Changes to a minibinder against a CopG family transcriptional regulator

The binder covers a patch on a bacterial CopG family transcriptional regulator made up of a helical face, an exposed strand and the loop that follows that strand. All structures and effects on binding described here come from computation and have not been tested experimentally.

Target sequence: MSKHILAILVGKRKETAVNVQKILTGWGCMIKSRLGLHDGTLDKCSESGLIILELVGELEKMEELHRKLELLEDVHAKLVSLTLDK

Starting binder, 66 residues: GLQIILEEPSSEYVIVTFNLRDENGEVLAHQIDQYPMANKDEVRELIADPEYQAYIRERLEAMAAN

A model of the two together, with the target as the first chain:
Amino acid sequence: MSKHILAILVGKRKETAVNVQKILTGWGCMIKSRLGLHDGTLDKCSESGLIILELVGELEKMEELHRKLELLEDVHAKLVSLTLDK
Amino acid sequence: GLQIILEEPSSEYVIVTFNLRDENGEVLAHQIDQYPMANKDEVRELIADPEYQAYIRERLEAMAAN
């Protein structure tokens, strides 16, 4: 059994949050769960300071999403794969 | 439909759950957002805004399409 999590730290600028959302919208079919942990600044078009995603599907596609997010300024992301086997 | 639940599980945080449900009541997609308690009033105004609700609904519909 494997689970995949993408942790995304998004800078406070509105432009950054918009760009992150555009990428995530295109990958919506691979997002099983989404958790936003906000730092207290609210904006209708802004993402949270920290986004946690549970991803499903092919690992190669998850790695592509990770790379696309890493190309953005003021964004840092980590893809974590966890496996239960011997 | 879009269901919005606001909870205060502790003195430090407010949690909002957005559920997209089908006609049978089953959850098709969901999103959870945690905010500092200091922002509770701002959060209540945000989630009551029809424009924001439409934005979240579109996001959840994209997640449910897989």

At the start, the binder's third strand pairs with the target strand through backbone hydrogen bonds to target R34, G36 and H38. The binder's second helix lies near target Q21 and I31, and its tail reaches target C29. Each trial is made on, and compared with, the best design so far, called the baseline.

Trial 1. Q: Might Q31F make this a weaker binder of the target? A: Yes, it is predicted to be weaker. Binder Q31, on the third strand, rests against target R34. With phenylalanine there, the binder cannot be placed reliably on the target, so there are no new contacts to explain the loss. The starting design remains the baseline.

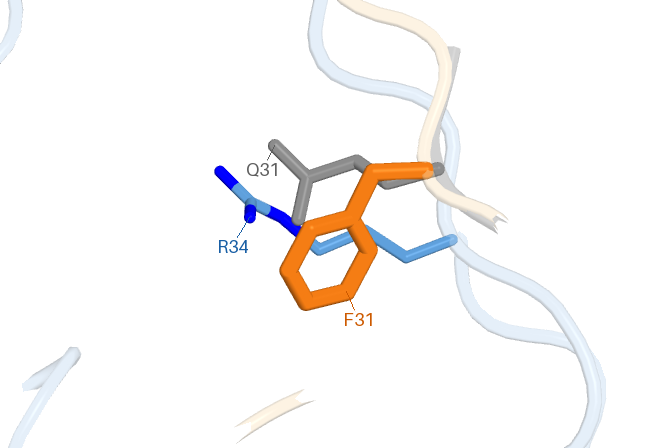
Q31F beside target R34, with the old side chain in gray, the new one in orange and the target residue in blue. Dashes in these pictures mark polar contacts in a single prediction; the text goes by what most predictions agree on, which may be fewer bonds.

Trial 2. Q: R59F: keep or toss, binding-wise? A: Keep; predicted binding improves. Binder R59, on the second helix, forms a hydrogen bond with target Q21 and a salt bridge with target E47, but it also presses against the like charge of target R34. Phenylalanine gives up those polar bonds and nestles among target L24, T25, I31 and R34, while binder E58 gains contact with target T25. Relieving the repulsion and covering nonpolar surface probably outweigh the lost bonds. R59F is carried forward.

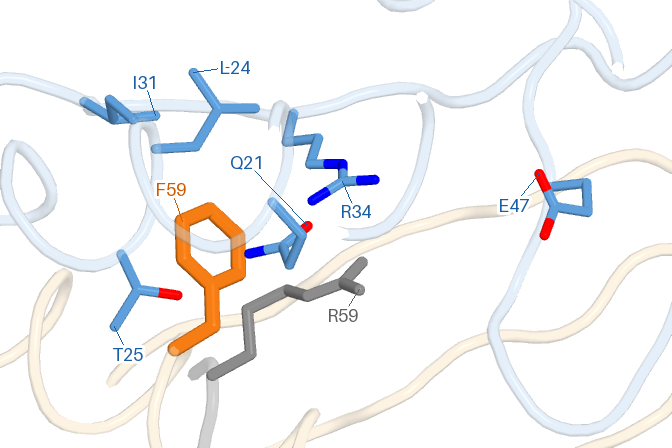
R59F among target Q21, L24, T25, I31, R34 and E47.

Trial 3. Q: What is the predicted outcome of Q34V for complex formation? A: It is predicted to leave complex formation about the same. At this position on the binder's third strand, glutamine and valine both make backbone hydrogen bonds with target G36 and H38 and lie against target L37. The pairing uses main-chain atoms, which may be why the swap matters little. The baseline keeps Q34.

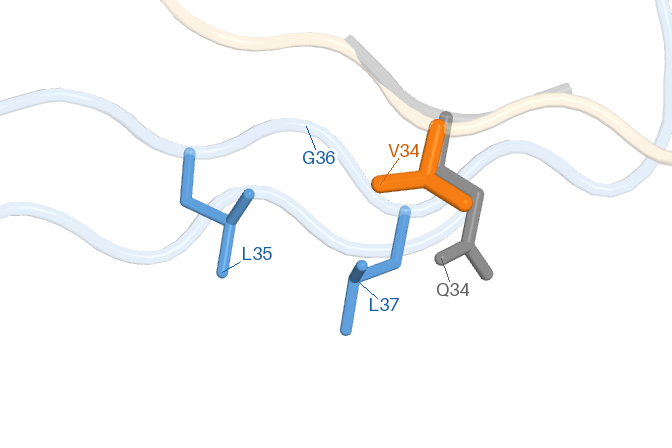
Q34V alongside target L35, G36 and L37.

Trial 4. Q: What is the effect of N66W on binding? A: Negative, and strongly so in the prediction. Binder N66, at the end of the chain, touches target C29 and hydrogen-bonds to its backbone. Tryptophan still touches that residue but loses the bond, although binder M63 gains contact with target G28. A small amide seems to suit this exposed backbone better than a bulky ring. The change is dropped.

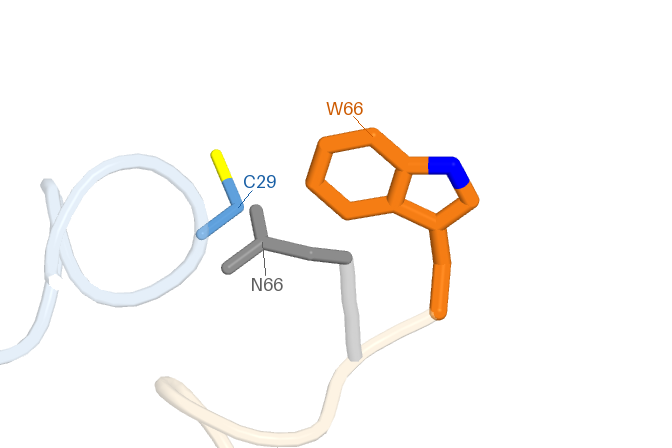
N66W near target C29, with the old binder laid onto the new pose.

Trial 5. Q: Does E42D+Y55L+E58F bind the target more tightly than the baseline? A: No; modelled binding is weaker. On the binder's first helix, E42 grazes target T41, whereas the shorter aspartate makes no lasting contact. On its second helix, Y55L loses contact with target Q21, and F58 meets target T25 as the glutamate does. Binder M63 gains contact with target G28. The lost contacts may matter, but no single change can be blamed, and none is kept.

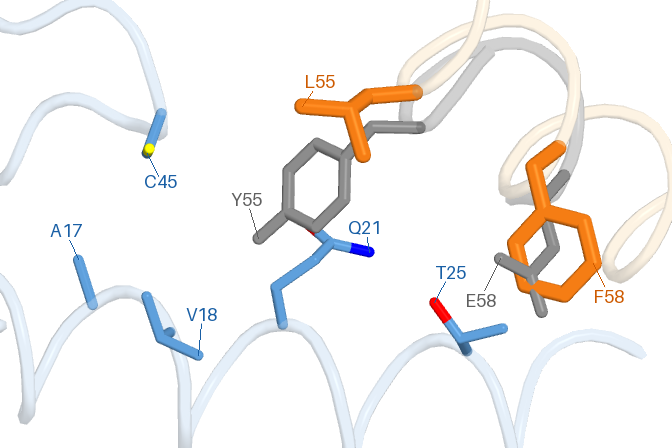
Y55L and E58F with target V18, Q21 and T25.

Trial 6. Q: Should Y35W+N39L+F59A be considered a gain-of-binding variant? A: No, it is predicted to lose a great deal of binding. In the baseline, binder strand residue Y35 hydrogen-bonds to target H38 and S46, binder loop residue N39 touches target G40, and binder F59 covers the patch around target L24 and I31. The variant has no dependable placement. Removing the ring at position 59 is a plausible cause, though the other changes may contribute. The baseline stands.

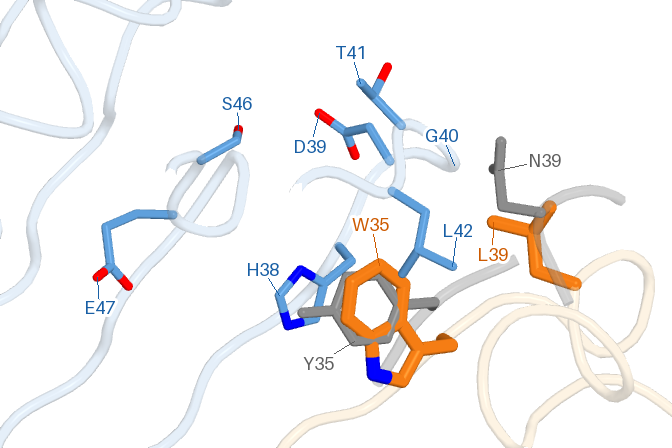
Y35W and N39L near target H38, G40, T41 and S46.

Trial 7. Q: Could P36L+Y55F+E58Q make this a weaker binder? A: Not weaker, just about equivalent in the prediction. On the binder's third strand, P36L keeps contact with target D39 but loses target G40. On its second helix, Y55F reaches target V18 and K22 as well as Q21, while E58Q only brushes target T25. Elsewhere, binder D33 gains a salt bridge with target R34, binder Y35 meets target L42, and binder N39 bonds to the backbone of target G40. Gains and losses may cancel, and the changes are not kept.

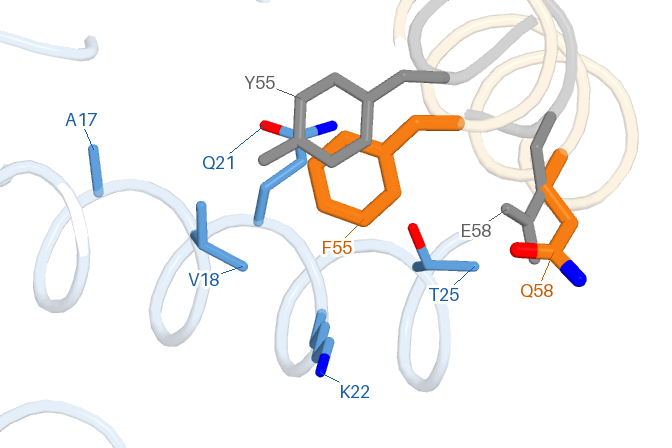
Y55F and E58Q facing target V18, Q21, K22 and T25.

Trial 8. Q: Q31F+M37A+N39Y: keep or toss? A: Keep; computed binding improves. Binder F31 lies against target R34 and binder Y39 against target G40, as the residues they replace do. Binder loop position 37 has no persistent target contact before or after. These unchanged partners do not explain the gain, and no change can take sole credit. Q31F, unfavorable alone in trial 1, now belongs to an improved design, so its effect may depend on the surrounding sequence. All three changes enter the baseline.

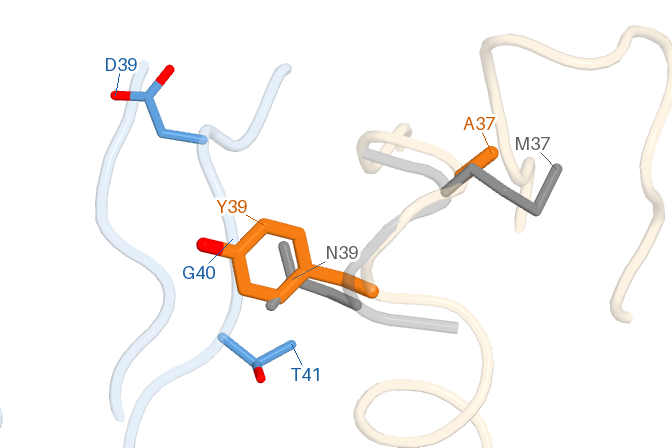
N39Y and M37A near target D39, G40 and T41.

Trial 9. Q: Predict the outcome of Q34V on complex formation with this new baseline. A: Complex formation is again predicted to be essentially unaffected. Valine preserves the backbone bonds to target G36 and H38 and the contact with target L37. Its general preference for strands brings no evident benefit in either background, and binder Q34 stays.

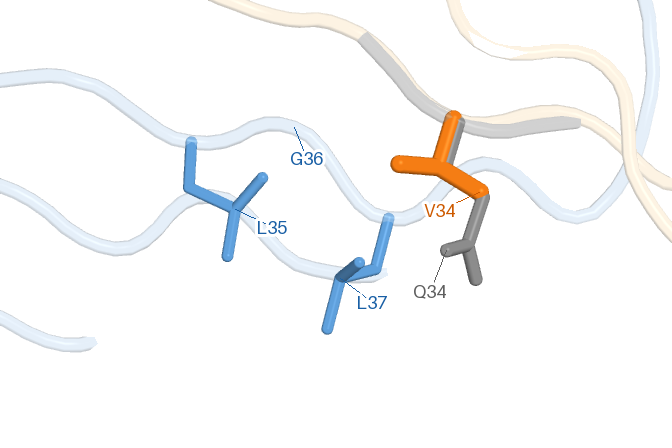
Q34V next to target L35, G36 and L37.

Trial 10. Q: What is the effect of Y55M on binding? A: Positive, as modelled. Tyrosine and methionine both lean on target Q21 from the binder's second helix, and binder I32 loses its backbone hydrogen bond with target R34. The flexible methionine may fit more easily against the target helix, but the contacts alone do not account for the improvement. Y55M is carried forward.

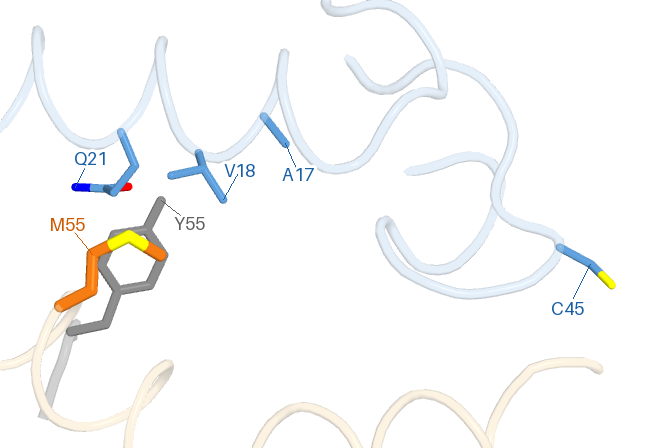
Y55M with target A17, V18, Q21 and C45.

Trial 11. Q: Does Y35E+V43H+F59I bind more tightly than the baseline? A: No; binding is expected to be far weaker. In the baseline, binder Y35 lies against target H38, G40 and T41, binder V43 on the first helix skims target T41, and binder F59 contacts target Q21, L24, T25, I31 and R34. No trustworthy bound arrangement emerges for the variant. Losing the aromatic rings could undermine separate parts of the interface, but the individual effects are unresolved. The changes are discarded.

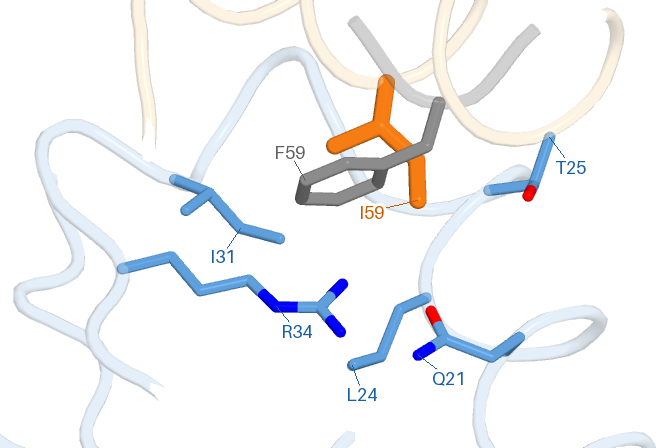
F59I among target Q21, L24, T25, I31 and R34.

Trial 12. Q: Should F59L count as a gain-of-binding variant? A: No, it shows a large predicted loss. Leucine retains the phenylalanine's contacts with target T25 and R34 but no longer reaches target Q21, L24 or I31. A new salt bridge from binder D33 to target R34 does not compensate. This isolated change suggests that being nonpolar is not enough, and that the ring's size and flat shape matter. The baseline keeps F59.

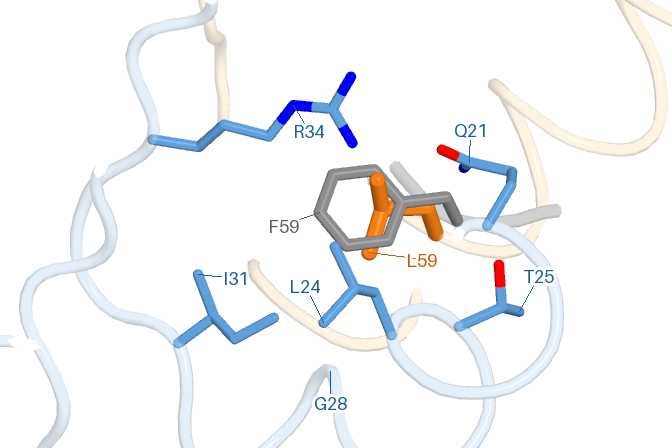
F59L with target Q21, L24, T25, I31 and R34.

Trial 13. Q: Might D33R weaken the binder's hold on the target? A: Yes, it is predicted to be much weaker. Binder D33, within the pairing strand, hydrogen-bonds to the backbone of target G36 and to target H38, which it also rests against. The arginine variant cannot be positioned with confidence. Its long, positive side chain probably cannot reproduce those bonds and may be repelled by target R34. The change is dropped.

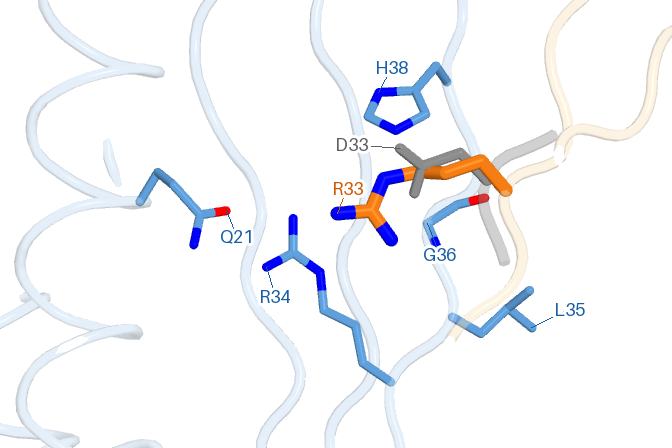
D33R near target R34, G36 and H38, with the variant laid onto the earlier design's pose.

Trial 14. Q: E45A+E58D+M63I: keep or toss, binding-wise? A: Toss; predicted binding worsens sharply. Binder position 45, on the first helix, has no stable target contact either way. On the binder's second helix, E58D reduces the contact with target T25 to a graze, while M63I maintains contact with target I31. Binder A62 gains contact with target T25 but loses target G28 and its backbone hydrogen bond with target C29. The helix end may have shifted, though which change is responsible is unknown.

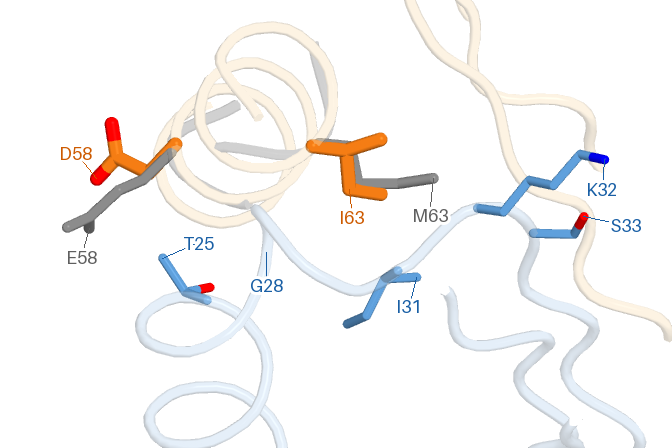
M63I and E58D near target T25, G28 and I31.

Trial 15. Q: What outcome is predicted for complex formation with Y39F? A: It is predicted to be roughly unchanged. In this binder loop, phenylalanine keeps the tyrosine's contact with target G40 and adds target T41. The hydroxyl group therefore seems dispensable, and the added contact brings no clear advantage. The baseline retains Y39.

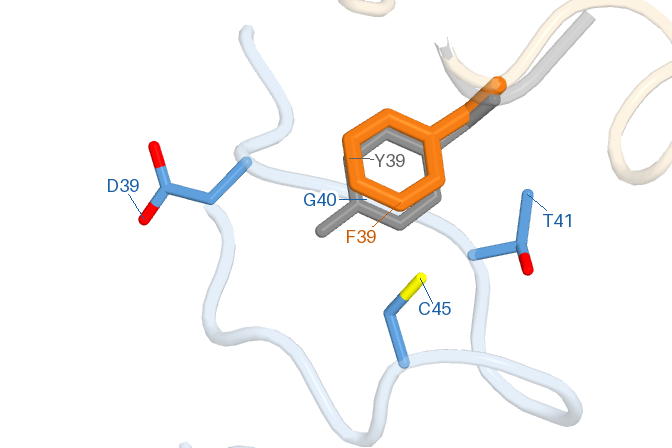
Y39F beside target D39, G40, T41 and C45.

Trial 16. Q: What does D33W do to binding? A: Negative, by a wide predicted margin. The change removes the binder carboxylate that bonds to target G36 and H38, and the variant settles into no reliable position. Since neutral tryptophan and positive arginine both fare badly, excess bulk or lost hydrogen bonds is a likelier shared cause than charge repulsion. Binder D33 stays.

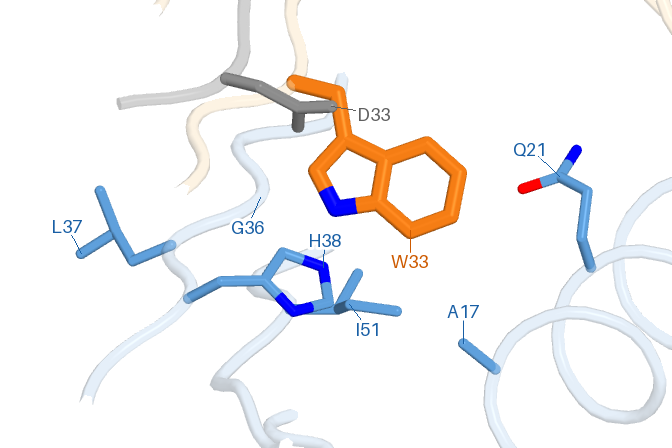
D33W with target Q21, G36, L37 and H38.

The best design overall is the baseline from trial 10, carrying Q31F+M37A+N39Y+Y55M+R59F. It is predicted to bind far better than the start, and its interface is modelled with confidence.

Final binder: GLQIILEEPSSEYVIVTFNLRDENGEVLAHFIDQYPAAYKDEVRELIADPEYQAMIREFLEAMAAN

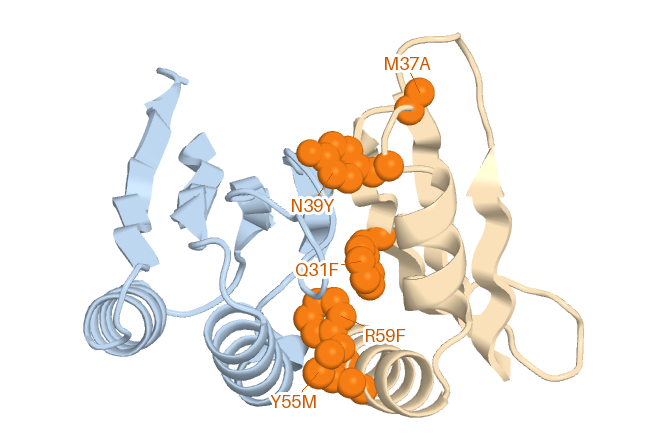
The whole final complex, with the target in pale blue, the binder in pale orange and side chains that differ from the start as orange spheres.

The predictions favor a binder that pairs a strand with target G36 and H38 and lays a helix across target Q21, T25 and I31. The clearest side-chain preferences in the binder are phenylalanine at 59, against target L24, I31 and R34; a short hydrogen-bonding aspartate at 33; and asparagine at 66, bonding to the backbone of target C29. Methionine is favored over tyrosine at binder 55. Binder position 34 accepts glutamine or valine, and 39 accepts tyrosine or phenylalanine. Support for binder F31, Y35, A37, E58 and M63 is less direct, coming only from combined changes.

The predictions argue against arginine or a smaller aliphatic residue at binder 59, bulky replacements at 33 or 66, and, more tentatively, changes that loosen the end of the binder's second helix from target C29.